# Mutational analysis of a minibinder against an Acinetobacter OmpH family protein

The target is an OmpH family outer membrane protein from Acinetobacter, possibly a single domain of it.

Target sequence: MLAIGLSMTTAAFAEKYAVVDMQKAATDTNYMKAQKASLDAALKPQQQTHERLTKEITSLQNKAQAEGKNMKEADLRKLEQDYAAKMNAYNENAANMQKRVQTSLETINQTLGPKIEQVVENLRKQGGYSMVIDRKAVVSYDPSIDLTMQVTQQVNTVLK

Starting design, a 63-residue minibinder: MPPDDPNRTITERFLLHMLPVSIAQYEAYARSPDSRSPRVRRELARLAARIRKLKQDLEVFGP

Backbone model:
């Protein structure tokens, strides 16, 4: 009698796991939203330059394709010089924009990463979980063990 | 997806434009007759690094 009852209760005391979508938890934080908005504002004048140079380069390419056979040598040489100058300006501006994006990413990783890890560890302890698994490593799980929203909410209390 | 979508952030528009441009540049160098020269190999390495960084940026700042 007791042996049957004991075998029926073994699943109730298995290891306790939770799942966190680490990317979504980070993306939804107020800190991440603020950093994205700050980067957009910083890039705005450079993006305007990028878009202007793109249009000018396309215009020169179209002129070369439509008129190049009929252009005098001096006019073709000037067209090629104008194209090279705009391509140089385009490349320089693009490199500066990418550097700004990379600097922003570095700042985010140095600030937000440790806070998320601290919050996940605190929630693991508070909930009595032996392990918290990233969503990307999980094929299927019961949504009741998903702590993603709680991670975001707690990060927002300690990091504005 | 068009890079000029008005619902996209400035950062998204920049990154979505630069990734295919950088890939096309890489492929052009890779197909060149002198693709094994030290100069072209250095350009291929530089473009590969740029493409990797753009993909990383898109994971954080992309749509």
């Amino acid at each position: 009698m007791l042996a049957i009852g004991l075998s029926m209760t073994t699943a109730a005391f298995a290891e306790k796991y939770a799942v966190v979508d680490m990317q979504k938890a980070a993306t939804d934080t107020n800190y991440m939203k603020a950093q994205k908005a700050s980067l957009d504002a910083a890039l705005k004048p450079q993006q305007q330059t990028h878009e202007r140079l793109t249009k000018e380069i396309t215009s020169l390419q179209n002129k070369a394709q439509a008129e190049g056979k009929n252009m005098k040598e001096a006019d073709l040489r000037k067209l090629e010089q104008d194209y090279a100058a705009k391509m140089n300006a385009y490349n320089e501006n693009a490199a500066n924009m990418q550097k700004r994006v990379q600097t922003s990413l570095e700042t985010i990783n140095q600030t937000l990463g440790p806070k998320i890890e601290q919050v996940v560890e605190n929630l693991r302890k508070q909930g009595g979980y032996s392990m918290v698994i990233d969503r990307k490593a999980v094929v299927s799980y019961d949504p009741s063990i998903d702590l993603t929203m709680q991670v975001t909410q707690q990060v927002n209390t300690v990091l504005k | 997806m068009p890079p000029d979508d008005p619902n996209r952030t400035i950062t998204e528009r920049f990154l979505l434009h630069m990734l295919p441009v950088s890939i096309a540049q890489y492929e052009a160098y890779a197909r060149s007759p002198d693709s094994r020269s030290p100069r072209v190999r250095r350009e291929l390495a530089r473009l590969a690094a740029r493409i990797r960084k753009l993909k990383q940026d898109l994971e954080v700042f992309g749509p």

The site is helical, and two binder helices meet it. On binder helix 1, Ile10 and Thr11 lie around target Asp40 and Leu43, Arg13 forms a salt bridge with target Glu51, and Phe14, His17 and Met18 cover the surface near target His50 and Ala94. Binder helix 2 runs past target Gln98, Val101 and Gln102 and ends with Val60 and Phe61 among target Met32, Lys36, Leu39, Leu105 and Ile108.

All structures and outcomes described here are computed predictions, and none comes from an experiment. Each trial mutates the working design, the best one up to that point, which is initially the starting design.

## Helix 2 and the N-terminal loop

In trial 1, the L54F mutation seems to hurt predicted binding. Both side chains rest against target Gln98 from helix 2, so the ring finds no new partner. Binder Phe14 gains contact with target Val101 and binder Lys53 a hydrogen bond to target Gln102, while binder Phe61 loses target Ser104. These mixed shifts do not clearly explain the loss, and Leu54 stays.

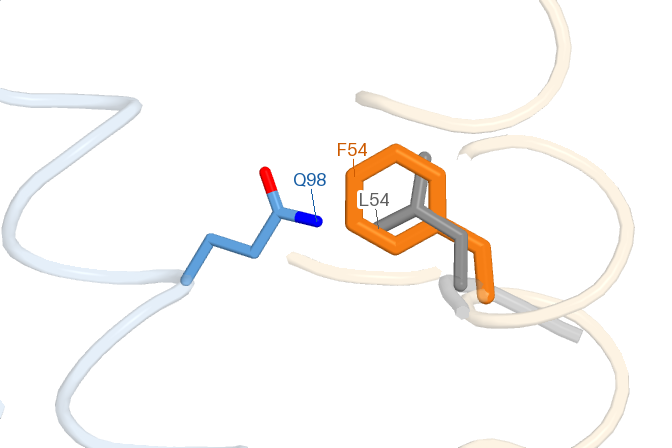
L54F beside target Gln98, with the old side chain in gray, the new one in orange and the target residue in blue. Throughout, dashed lines are the polar contacts of just the one model drawn; the text counts only contacts that most of the models share.

In trial 2, R8D produces predicted binding equivalent to that of the working design. Neither residue makes lasting contact with the target from this loop position, which probably explains why the charge reversal is tolerated. It is not carried forward.

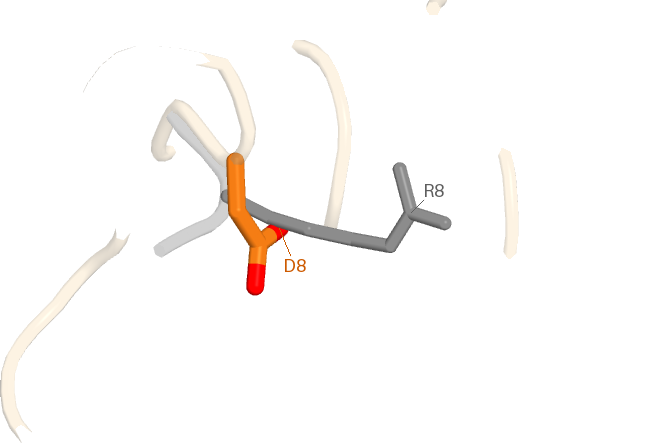
R8D, with no target residue near enough to be drawn.

## The aromatic residues of both helices

In trial 3, the predicted effect of F61Y is neutral. Binder Phe61 nestles among target Lys36, Leu39, Val101, Ser104, Leu105 and Ile108. Tyrosine keeps most of this packing and forms hydrogen bonds with target Ser104 and the backbone of target Leu105. These bonds may only repay the cost of removing the hydroxyl from water. Phe61 is retained.

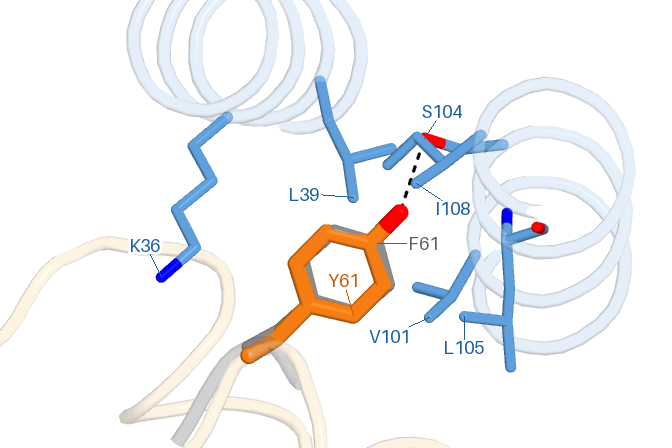
F61Y among target Lys36, Leu39, Val101, Ser104, Leu105 and Ile108.

Trial 4 combines F14W, R50S and F61W, and the variant is predicted to bind worse than the working design. Binder Trp14 keeps the phenylalanine's contacts with target His50, Ala94 and Met97 and trades packing for a hydrogen bond at target Gln98, which binder residue 50 no longer grazes. Binder Trp61 loses target Leu39, Val101 and Ser104, and binder Met18 and Leu54 also lose packing. The larger rings may fit poorly, although no single mutation can be blamed. None is kept.

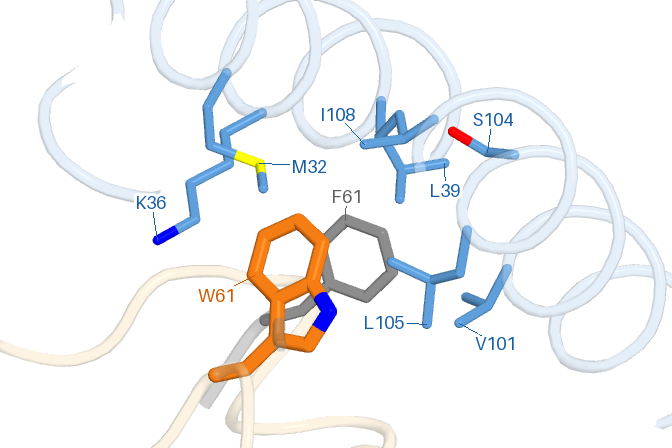
F61W with target Met32, Lys36, Leu39, Val101, Ser104, Leu105 and Ile108.

Trial 5 introduces F14R, and predicted binding deteriorates sharply. Binder Phe14 lies against target His50, Ala94, Met97 and Gln98, whereas the arginine variant cannot be placed reliably on the target. A flexible, charged side chain is probably a poor substitute for a ring covering alanine and methionine. Phe14 stays.

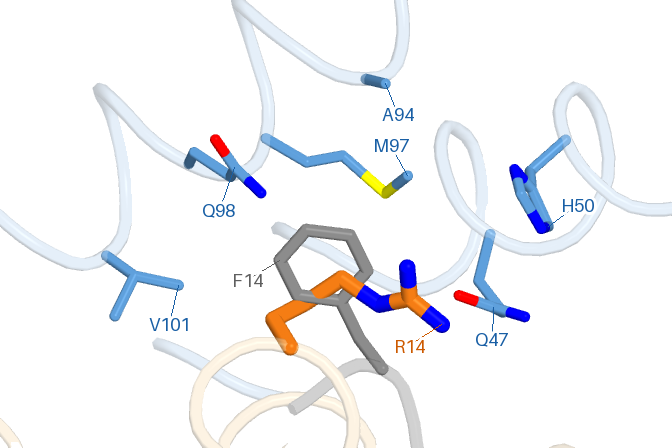
F14R with target Gln47, His50, Ala94, Met97, Gln98 and Val101.

## The C-terminal edge

With E59R, in trial 6, predicted binding comes out stronger than for the working design. The backbone of binder Glu59 hydrogen bonds to target Gln23, which the arginine only brushes, and binder Lys53 gains a backbone hydrogen bond to target Gln102. This exchange does not readily explain the gain, and a longer-range effect of the charge reversal is one possibility. E59R enters the working design.

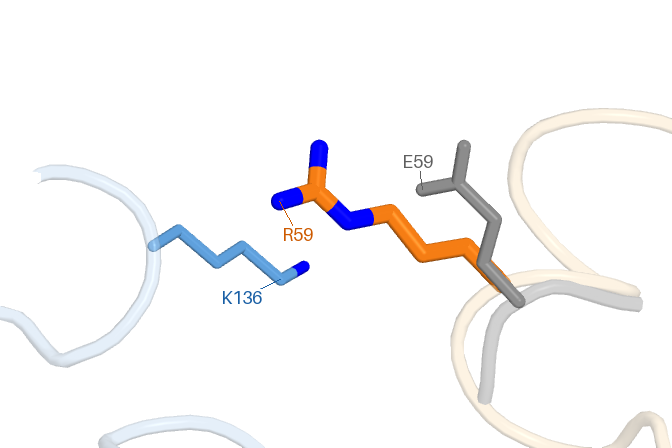
E59R near target Lys136.

## The start of helix 1 and accompanying positions

In trial 7, the combination of R8S, T11I and H17E seems to hurt predicted binding greatly, and no dependable bound arrangement emerges. In the working design, Thr11 packs against target Leu39 and Leu43 and hydrogen bonds to target Asp40 through both side chain and backbone. Binder His17 touches target His50 and hydrogen bonds to target Tyr90. Isoleucine lacks the hydroxyl and glutamate replaces a ring with a negative charge, so either could be responsible. The set is discarded.

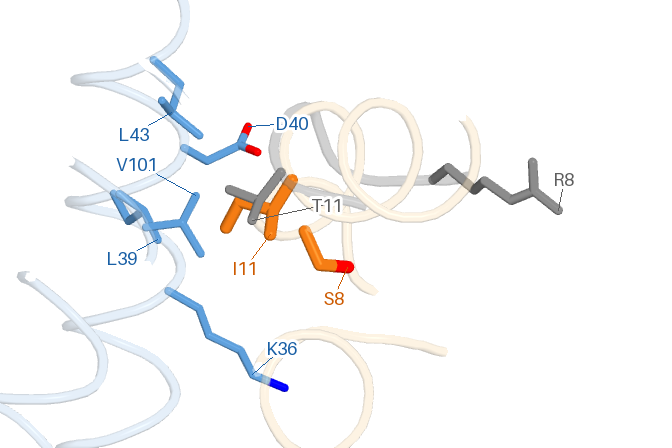
T11I and R8S with target Lys36, Leu39, Asp40, Leu43 and Val101.

In trial 8, I10V, L15F and R50Q together produce much looser predicted binding, leaving the binder's placement uncertain. Binder Ile10 lies against target Leu43, Lys44 and Gln47, binder Leu15 just reaches target Val101, and binder Arg50 makes a backbone hydrogen bond to target Gln98. Valine may give up packing, or phenylalanine may crowd the interface, but the effects cannot be separated. The working design stands.

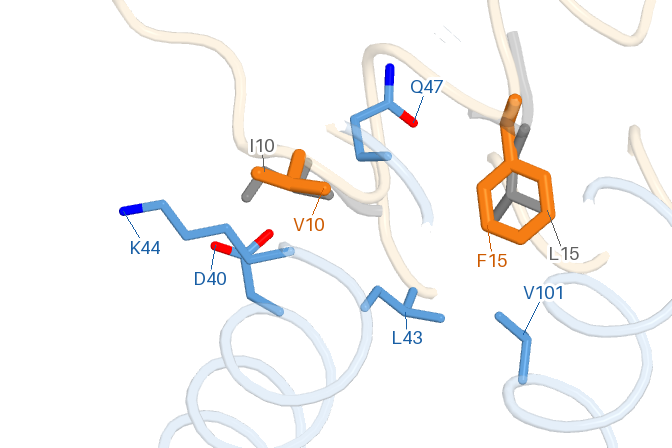
I10V and L15F with target Asp40, Leu43, Lys44, Gln47 and Val101.

In trial 9, the computed effect of T9P is neutral. This loop residue just before helix 1 makes only glancing contact with target Asp40 as either threonine or proline, so the interface appears to ask little of it. Thr9 remains.

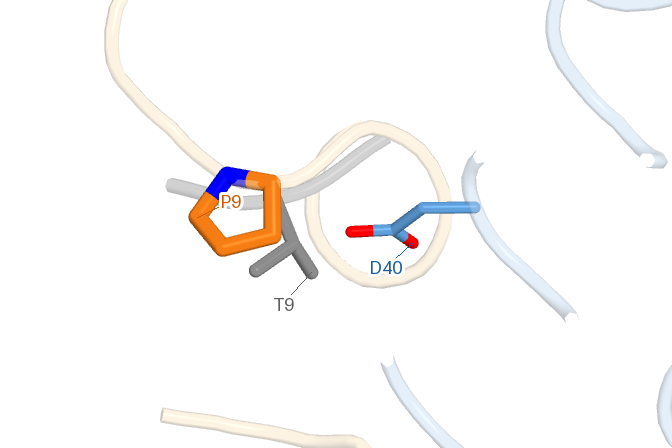
T9P beside target Asp40.

Trial 10 combines T11W, R50V and F61T, and the variant is predicted to bind far worse, with no reliable bound structure. Tryptophan puts a bulky ring where binder Thr11 bonds to target Asp40, and threonine is probably too small and polar to replace binder Phe61. Valine replaces the arginine beside target Gln98. Any of these could contribute, and none is adopted.

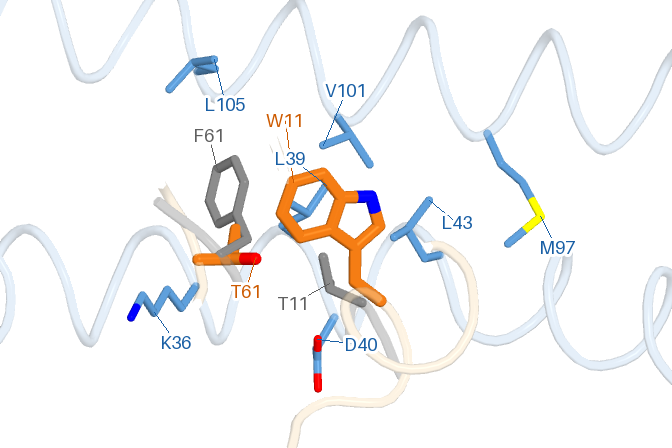
T11W and F61T, laid onto the earlier design's pose, with target Lys36, Leu39, Asp40, Leu43, Met97, Val101 and Leu105.

## Helix 2 along target Gln98 to Ile108

Trial 11 introduces D57L, and predicted binding is essentially unchanged. Binder Asp57 touches target Val101 and hydrogen bonds to target Gln102, whereas leucine packs against both and against target Leu105. Further contacts appear, including binder Thr11 with target Val101, but binder Lys53 loses its backbone bond to target Gln102. The added packing may simply offset the lost bonds. The working design is unchanged.

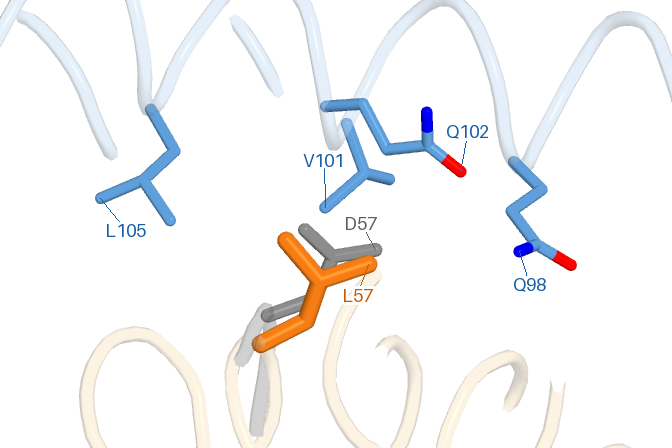
D57L with target Gln98, Val101, Gln102 and Leu105.

With F61I, in trial 12, modelled binding comes out far weaker. Of the ring's broad packing, isoleucine retains only target Leu105, alongside a backbone hydrogen bond to target Lys36. Binder Lys53 and Asp57 also lose their bonds to target Gln102. Hydrophobicity alone therefore seems insufficient without the reach and flat shape of the ring. Phe61 stays.

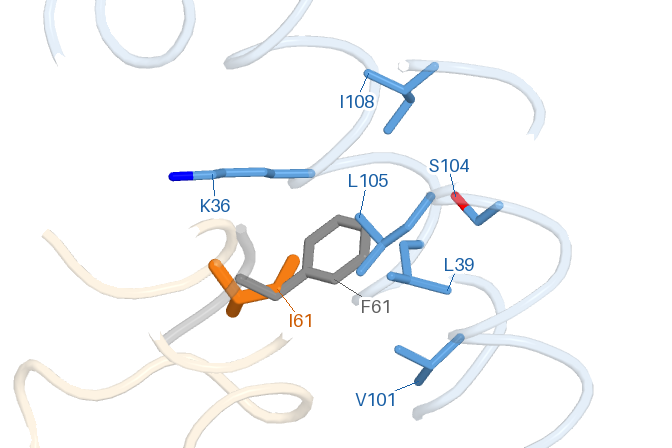
F61I among target Lys36, Leu39, Val101, Ser104, Leu105 and Ile108.

In trial 13, the combination of P20Q, R50N and D57L seems to help predicted binding. Binder Asn50 hydrogen bonds to target Gln98 through its side chain, where arginine uses its backbone. Binder Leu57 again covers target Val101, Gln102 and Leu105, and binder residue 20 has no stable target contact before or after. Because D57L alone is neutral, the gain presumably requires at least one of the other mutations, perhaps in concert with it. All three enter the working design.

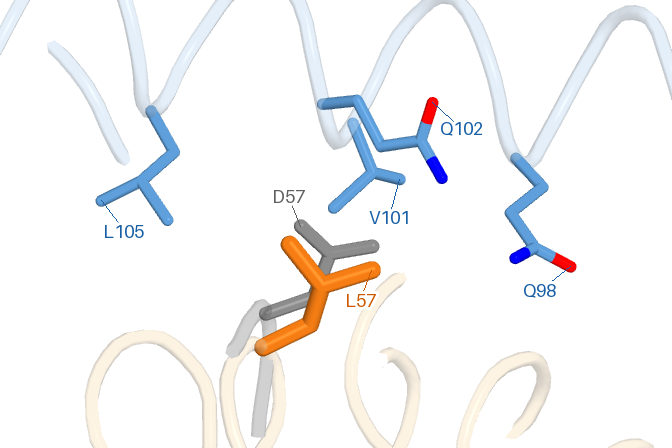
D57L in the triple mutant, with target Gln98, Val101, Gln102 and Leu105.

In trial 14, N50T produces looser predicted binding than the working design. The hydrogen bond to target Gln98 disappears, as does the packing of binder Phe14 on target His50 and of binder Lys53 on target Gln102. Threonine's hydroxyl probably cannot reach as far as the asparagine amide, which suggests that this bond is useful. Asn50 is retained.

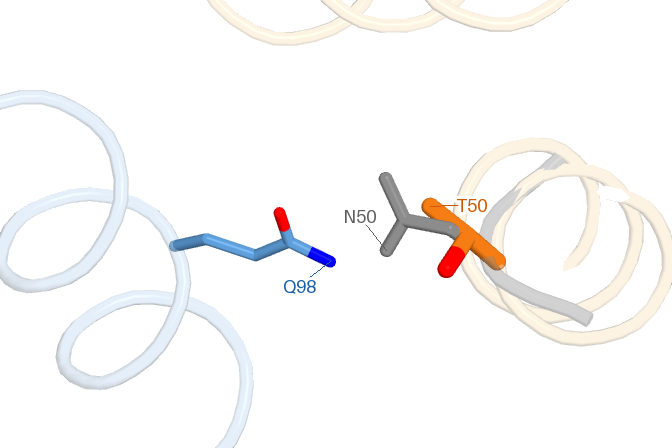
N50T beside target Gln98.

## Helix 1 near target Tyr90

In trial 15, the predicted effect of V21K is neutral. Binder Val21 scarcely reaches target Tyr90, while the longer lysine lies against it. This peripheral contact apparently adds little, and the mutation is not kept.

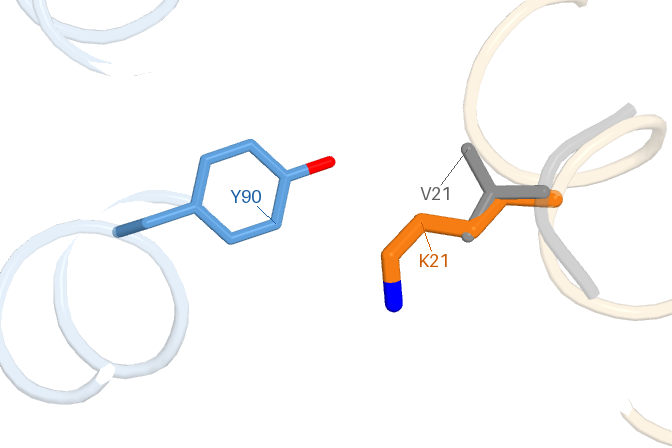
V21K beside target Tyr90.

Trial 16 combines L16I, V21S and Y26H, and the variant is expected to bind about as well as the working design. Binder residues 16 and 26 engage the target in neither version. Serine gives up the marginal contact with target Tyr90, and binder Phe14 loses target His50, without evident cost. None of the mutations is carried forward.

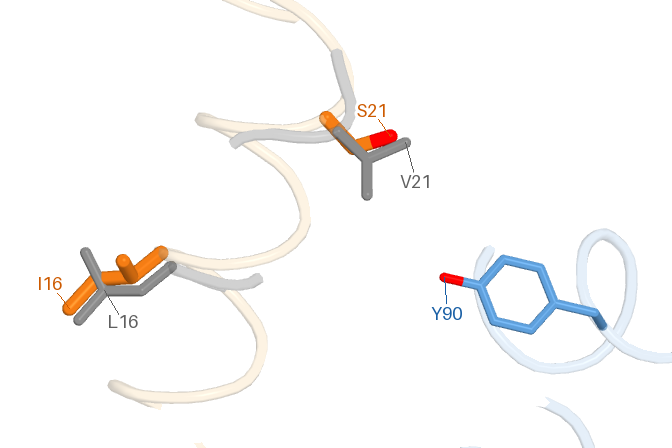
V21S and L16I with target Tyr90.

## Helix 2 opposite target Val101

Trial 17 introduces L57F, and predicted binding stays about level. Phenylalanine keeps the leucine's contacts and adds target Gln98, and binder Phe61 regains target Ser104. However, binder Thr11 loses target Val101 and binder Lys53 loses target Gln102, so the ring seems mainly to redistribute packing. Leu57 stays.

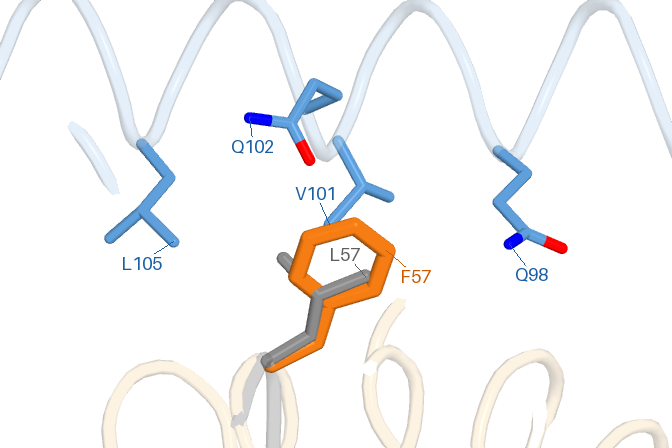
L57F with target Gln98, Val101, Gln102 and Leu105.

## The interface as a whole

The best design is that of trial 13, which carries P20Q, R50N, D57L and E59R. It is predicted to bind far better than the starting design, and its interface is modelled with confidence.

Final sequence: MPPDDPNRTITERFLLHMLQVSIAQYEAYARSPDSRSPRVRRELARLAANIRKLKQLLRVFGP

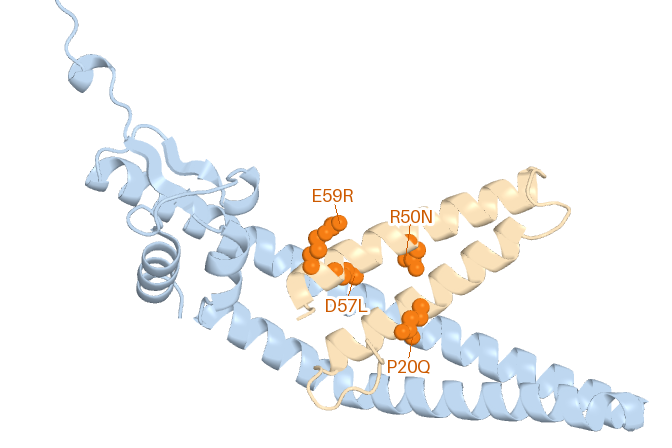
The final complex, with the target in pale blue, the binder in pale orange and the side chains that differ from the start as orange spheres.

The predictions favor a binder with two aromatic anchors: Phe14 over target Ala94 and Met97, and phenylalanine or tyrosine at position 61 among target Leu39, Val101, Leu105 and Ile108. On helix 2, they prefer arginine to glutamate at position 59 and asparagine to threonine at position 50, where the amide reaches target Gln98. Leucine and phenylalanine serve equally at position 57. Binder Ile10, Thr11 and His17 are sensibly preserved for their packing and their hydrogen bonds to target Asp40 and Tyr90, although the evidence comes only from combined mutations. The salt bridge from binder Arg13 to target Glu51 persists but is untested.

The predictions argue most clearly against arginine at binder position 14 and a smaller, branched side chain at position 61, and more tentatively against tryptophan at these anchors. The mutations at binder positions 8, 9, 16, 21 and 26 bring no predicted gain.